Engineer: A phenylalanine sits among the aliphatic side chains of a helix on our target, a DUF2007 domain-containing protein.

The target sequence is: MEKNWVKIYTSTNYYQSEMVKQALAGQDIETVLLNKQDSSHRTFGNIEVYVHQSNFSDAIEILILNQIIL

The starting nanobody is: QVQLVESGGGLVQPGGSLRLSCVASGFSFEDDENYIMGWFRQAPGKEREGLSRILSGDGGVTSYSDSVKGRFTISRDNAKNTVYLQMNSLKPEDTAVYYCARQEFVVGYGDNKLYWGQGTQVTVSS

In silico complex, binder last:
């Protein structure tokens, strides 16, 4: 991921991270989902959601107001 | 080094009020971006429960759990590097150790970080 992007959410559950990505996309916030789970092991790893730093405040506001973050 | 120090806890009667303070050091509320401050609590034998959060920046977007919404108010004084939790209409169920937390978000490479204070005891009893 590029230097100007911020990991605003992470989960071991792909569905949870995908729901966050879709919620942000519904507000026209460009998001990237990065699956760091090792398909060979499937024991540990995270599905990460990134936004460009210029969208940090808007993205986090959405997560905070919907009680998704933390 | 980031440090968070809570104060303002104590013994109060039901229906009373308390104001908790969390003084932060090792970063600046005015200069730093990409973080959330929050208040949590943990009662004996229970899991730690999130209560309220405030986003970095001047406006400070806030949220509240259903258990405290309408009774508790989070606020911030950037010049003092301090976050507050005003607790009104206190109930015996609010008895717990209250913790301040900081969630940092890293731009680019690196992992996000989560910092906790030491906690302050709040006891609501007749």
């Amino acid at each position: 991921m590029e230097k100007n992007w911020v990991k605003i959410y992470t989960s071991t559950n792909y569905y949870q991270s995908e729901m966050v990505k879709q919620a942000l996309a519904g507000q026209d916030i460009e998001t990237v989902l990065l699956n760091k789970q090792d398909s060979s092991h499937r024991t540990f790893g995270n599905i990460e959601v990134y936004v460009h730093q210029s969208n940090f405040s808007d993205a986090i506001e959405i997560l905070i107001l919907n009680q998704i973050i933390l | 080094q980031v440090q968070l120090v809570e104060s303002g806890g104590g013994l109060v009667q039901p229906g009373g009020s308390l104001r908790l303070s969390c003084v932060a050091s090792g970063f600046s509320f005015e200069d730093d971006e990409n973080y959330i401050m929050g208040w949590f609590r943990q009662a004996p034998g229970k899991e730690r429960e999130g209560l309220s959060r405030i986003l970095s920046g001047d406006g400070g977007v806030t949220s509240y759990s259903d258990s405290v919404k309408g009774r508790f108010t989070i606020s911030r004084d950037n010049a003092k590097n301090t976050v507050y939790l005003q607790m009104n209409s206190l109930k015996p169920e609010d008895t717990a150790v209250y913790y301040c937390a900081r969630q940092e978000f890293v731009v680019g490479y690196g992992d996000n970080k989560l910092y906790w204070g030491q906690g302050t005891q709040v006891t609501v009893s007749s």

How are its mutants judged?

Analyst: Structures and binding changes alike are computed, with nothing measured at the bench. Each mutant is built on and compared with the reference, the best design so far. Numbering runs sequentially along each chain, not by an antibody scheme.

Engineer: What does Q103Y do? In CDR3, Gln103 only grazes target Leu70.

Analyst: It is predicted to impair binding. No reliable arrangement of the complex emerges, so contacts cannot say why.

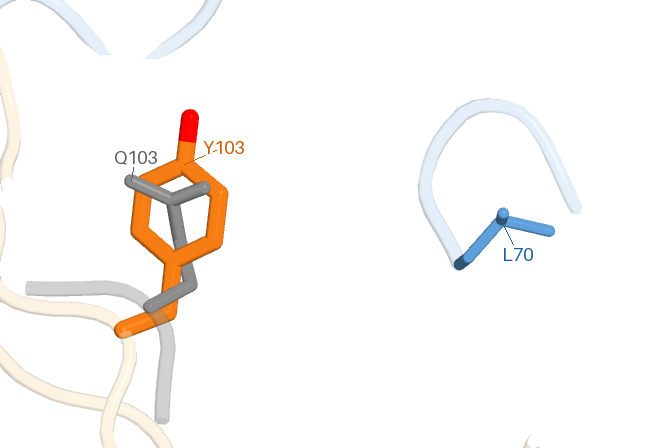
Q103Y beside target Leu70, with the old side chain gray, the new one orange and the target blue. The close-ups each come from a single predicted structure, whose polar contacts are dashed; the text follows the consensus of the predictions, so the two can differ.

Engineer: And N34G, I36L and L55V together? Asn34 rests on target Phe56, Ile36 on target Ile60, Ile64 and Ile69, and Leu55 on target Phe56, Ser57 and Ile60.

Analyst: The trio is predicted to be deleterious. Its placement is uncertain, and no single swap can be blamed.

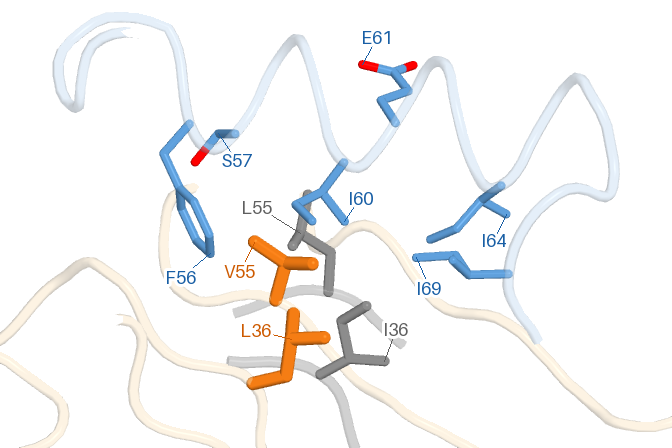
L55V and I36L with target Phe56, Ile60, Ile64 and Ile69.

Engineer: What about V106M? Val106 in CDR3 brushes target Trp5, Val6 and Lys7.

Analyst: This is predicted to impair binding. Methionine stays just as peripheral, while binder Tyr109 gains target Met1 and binder Val107 loses target Val6. The longer chain may disturb the loop without adding packing of its own.

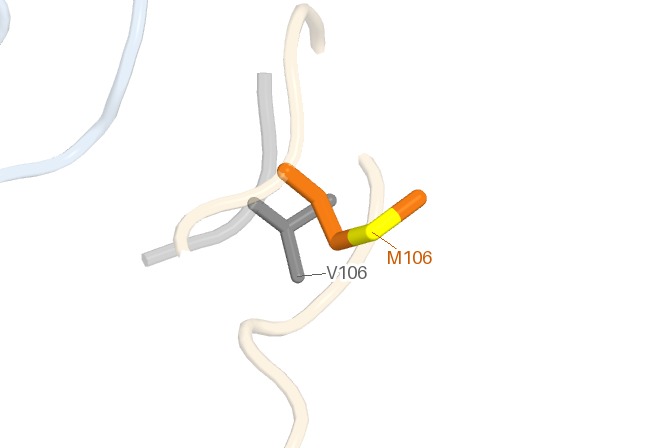
V106M, with no target residue near enough to draw.

Engineer: Binder Asp111 forms a salt bridge with target Lys7. How does D111H fare?

Analyst: The swap is predicted to be deleterious. Histidine finds no lasting contact, probably because a mostly neutral ring cannot replace a carboxylate opposite lysine.

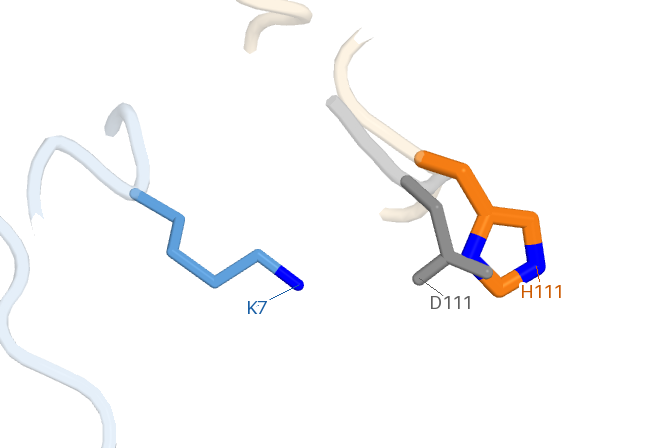
D111H beside target Lys7.

Engineer: What of N34D, R53L and V107I? Asn34 meets target Phe56, Arg53 meets target Leu70, and Val107 lies against target Asn4, Val6 and Gln53.

Analyst: Together they are predicted to impair binding severely, and no dependable complex results. Placing a negative charge by an aromatic ring could contribute, but the effects cannot be separated.

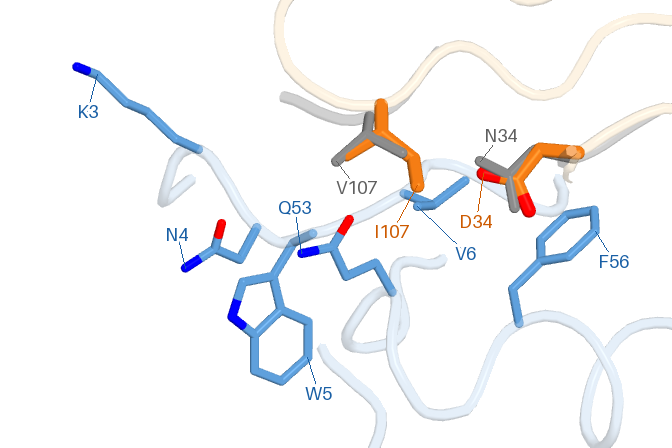
V107I and N34D laid onto the reference pose, with target Asn4, Val6, Gln53 and Phe56.

Engineer: And V61R, V107W and N112W? Val61 touches target Glu61 and Leu65, Val107 has the contacts just described, and Asn112 hydrogen-bonds to the backbone of target Lys7.

Analyst: This mutant is predicted to be strongly deleterious and cannot be placed with confidence. All three side chains grow, so crowding is plausible.

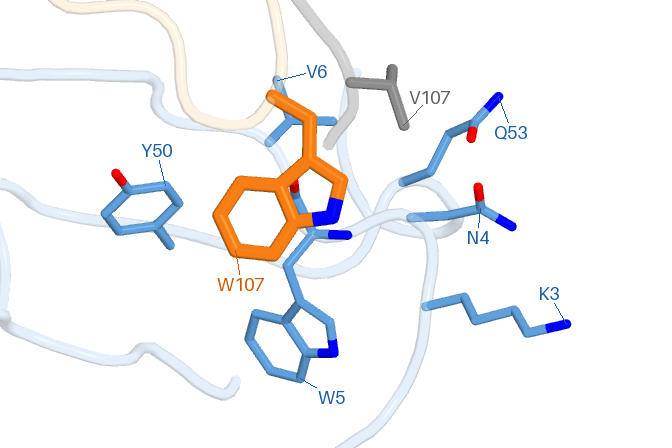
V107W with target Asn4, Trp5, Val6, Tyr50 and Gln53.

Engineer: How about L55F, V61I and Y109F? Leu55 and Val61 lie along the target helix, and Tyr109 leans on target Lys3.

Analyst: The set is predicted to impair binding. The swaps are chemically mild, but with no trustworthy pose the cause stays open.

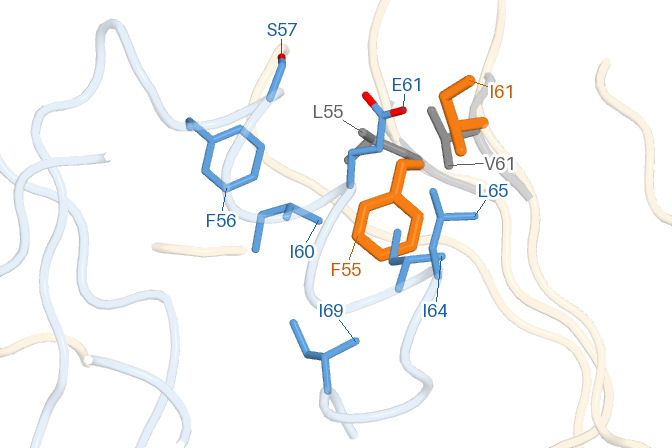
L55F and V61I laid onto the reference pose, with target Phe56, Ile60, Glu61 and Leu65.

Engineer: What does N34S do in CDR1, where Asn34 touches target Phe56?

Analyst: It is predicted to be deleterious. Serine still reaches the ring, though it may cover less of it.

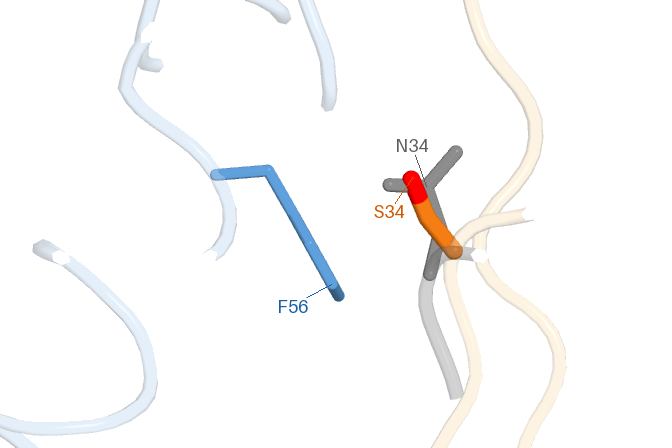
N34S beside target Phe56.

Engineer: And I36K, V61A and F105I? Ile36 and Val61 contact the helix, while Phe105 nestles among target Val6, Ile8, Phe56, Ile60 and Ile69.

Analyst: These are predicted to impair binding greatly, leaving no credible pose. A charge on a hydrophobic patch and reduced packing are both possible causes, and neither is isolated.

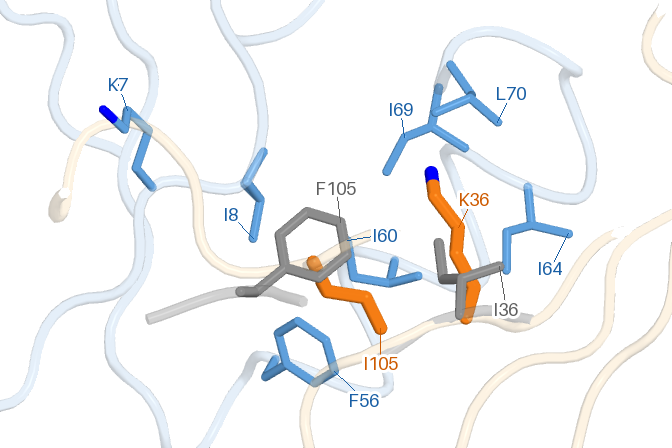
F105I and I36K laid onto the reference pose, with target Ile8, Phe56, Ile60, Ile64 and Ile69.

Engineer: What does N34Y do to that contact between Asn34 and target Phe56?

Analyst: It is predicted to improve binding, and this mutant replaces the starting design as the reference. Tyrosine lies against target Val6, Gln53 and Phe56 and hydrogen-bonds to Gln53. Its ring and hydroxyl likely suit this partly polar edge better than a short side chain does. In CDR3, Val106 and Gly110 gain backbone hydrogen bonds to target Lys7, while Val107 loses target Val6 and Gln53.

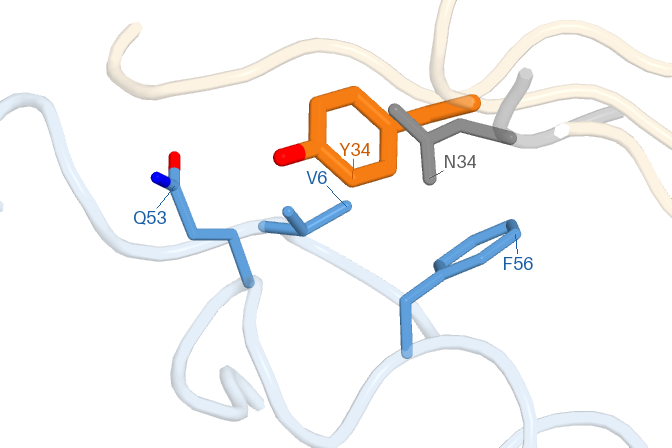
N34Y with target Val6, Gln53 and Phe56.

Engineer: What about I36A, L55S and V61L? In this reference, Ile36 touches target Ile60, Leu55 touches target Ser57 and Ile60, and Val61 touches target Glu61.

Analyst: The combination is predicted to be beneficial and is carried forward. Ala36 and Ser55 only skim the target, while Leu61 meets target Glu61, Ile64 and Leu65. Binder Ser63 gains packing and a hydrogen bond with target Ile64, and binder Arg53 reaches target Gln67, although the new bonds to target Lys7 disappear. Smaller side chains may let the helix settle closer, but the credit belongs to the set.

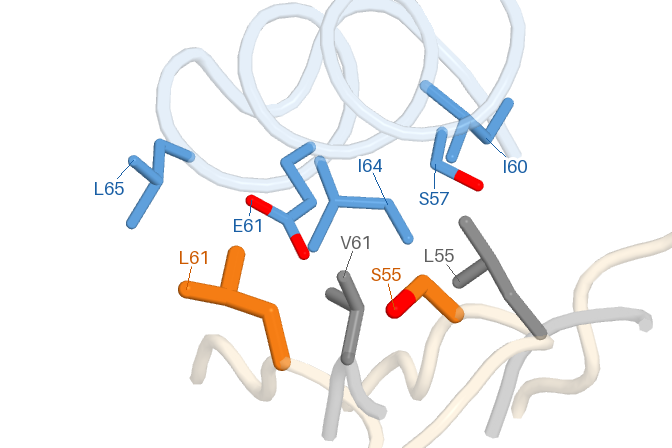
V61L and L55S with target Ser57, Ile60, Glu61, Ile64 and Leu65.

Engineer: And L61V, given that Leu61 spans target Glu61, Ile64 and Leu65?

Analyst: Restoring valine is predicted to improve binding, giving a new reference. It keeps target Glu61 and Leu65, and binder Arg53 lets go of target Gln67. Contacts alone don't explain the gain, but it suggests the previous benefit came from I36A, L55S or both.

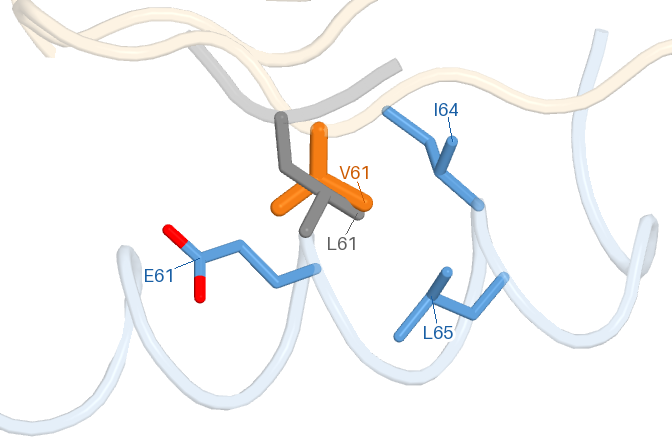
L61V with target Glu61, Ile64 and Leu65.

Engineer: Ala36 lightly touches target Ile60, Ile64, Ile69 and Leu70. What happens with A36Y?

Analyst: It is predicted to be highly deleterious, with no convincing placement. There may simply be no room for a ring.

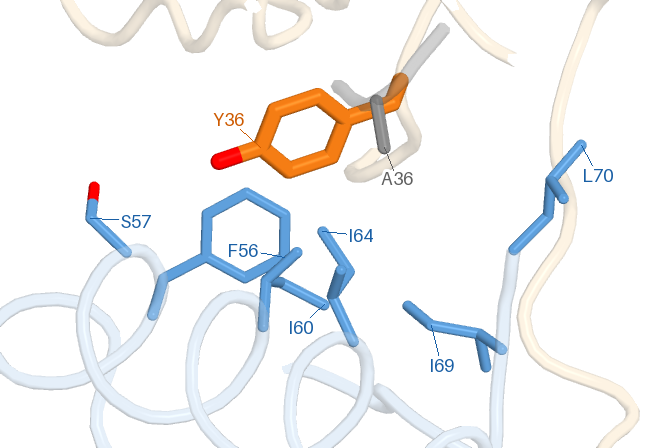
A36Y with target Phe56, Ile60, Ile64, Ile69 and Leu70.

Engineer: Ser55 in CDR2 skims target Ile60, Glu61 and Ile64. What about S55Y?

Analyst: That swap is predicted to impair binding sharply. Tyrosine contacts target Phe56, Ser57, Ile60 and Glu61 and hydrogen-bonds to Glu61, but the nanobody docks differently. Those local gains probably cost it the wider fit.

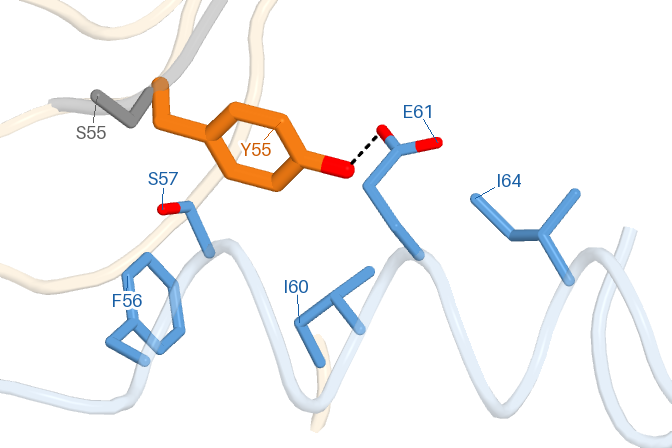
S55Y with target Phe56, Ser57, Ile60 and Glu61, the old binder laid onto the new pose.

Engineer: And A36W, replacing the alanine that just reaches the target's isoleucine patch?

Analyst: Tryptophan is predicted to be strongly deleterious. It presses against target Phe56 and Ile60 in a different binding arrangement. As with tyrosine, bulk here seems incompatible with the reference pose.

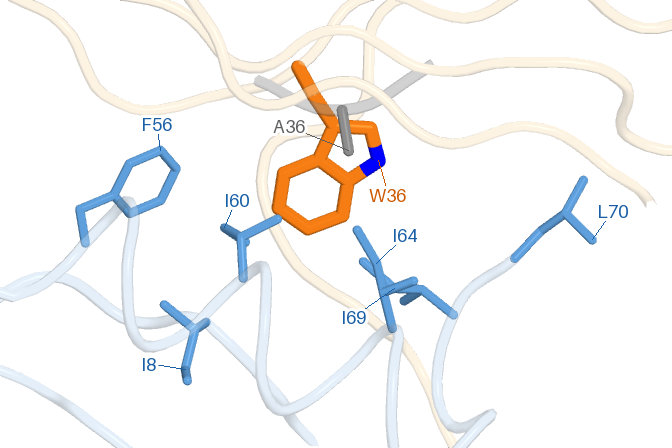
A36W with target Ile8, Phe56, Ile60, Ile64 and Ile69.

Engineer: Tyr34 now rests on target Gln53 and Phe56. What does Y34N do?

Analyst: The reversal is predicted to impair binding greatly. Asparagine holds no stable contact and the pose shifts, suggesting that the ring anchors this edge.

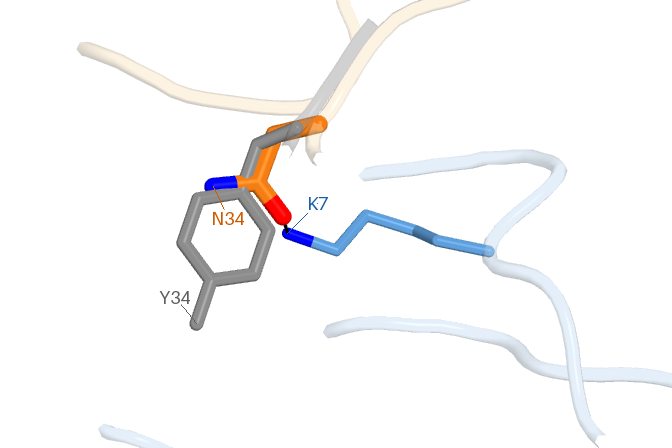
Y34N with target Lys7, the old binder laid onto the new pose.

Engineer: Which design comes out best overall?

Analyst: The one carrying N34Y, I36A and L55S, with Val61 restored. It is predicted to bind far better than the start, with a confidently modelled interface.

Its sequence is: QVQLVESGGGLVQPGGSLRLSCVASGFSFEDDEYYAMGWFRQAPGKEREGLSRISSGDGGVTSYSDSVKGRFTISRDNAKNTVYLQMNSLKPEDTAVYYCARQEFVVGYGDNKLYWGQGTQVTVSS

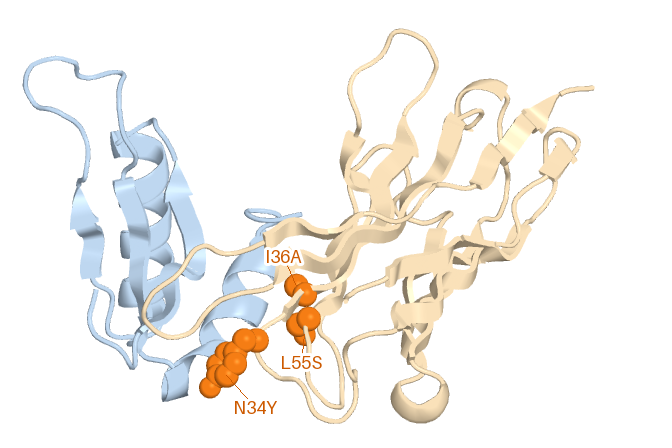
The final complex, with the target pale blue, the binder pale orange and side chains that differ from the start as orange spheres.

Engineer: So what does this target want from a binder?

Analyst: The predictions favor aromatic rings around target Phe56: Tyr34 at the edge by target Gln53, and Phe105 in the hydrophobic centre, though Phe105 is never changed alone. Facing the helix, they favor small residues at binder positions 36 and 55, taken as a pair, and valine over leucine at 61.

In the favored design, Val107 packs along the target strand while Gly108 and Asn112 hydrogen-bond to its backbone, and aspartate is preferred to histidine at 111. Binder Phe40, Arg53 and Gln103 surround target Leu70, and binder Ser63 and Tyr64 hydrogen-bond to target Ile64 and Gln67.

The predictions argue against short side chains at binder position 34, tyrosine at 103, methionine at 106 and large rings at 36 or 55, even when those rings make new contacts.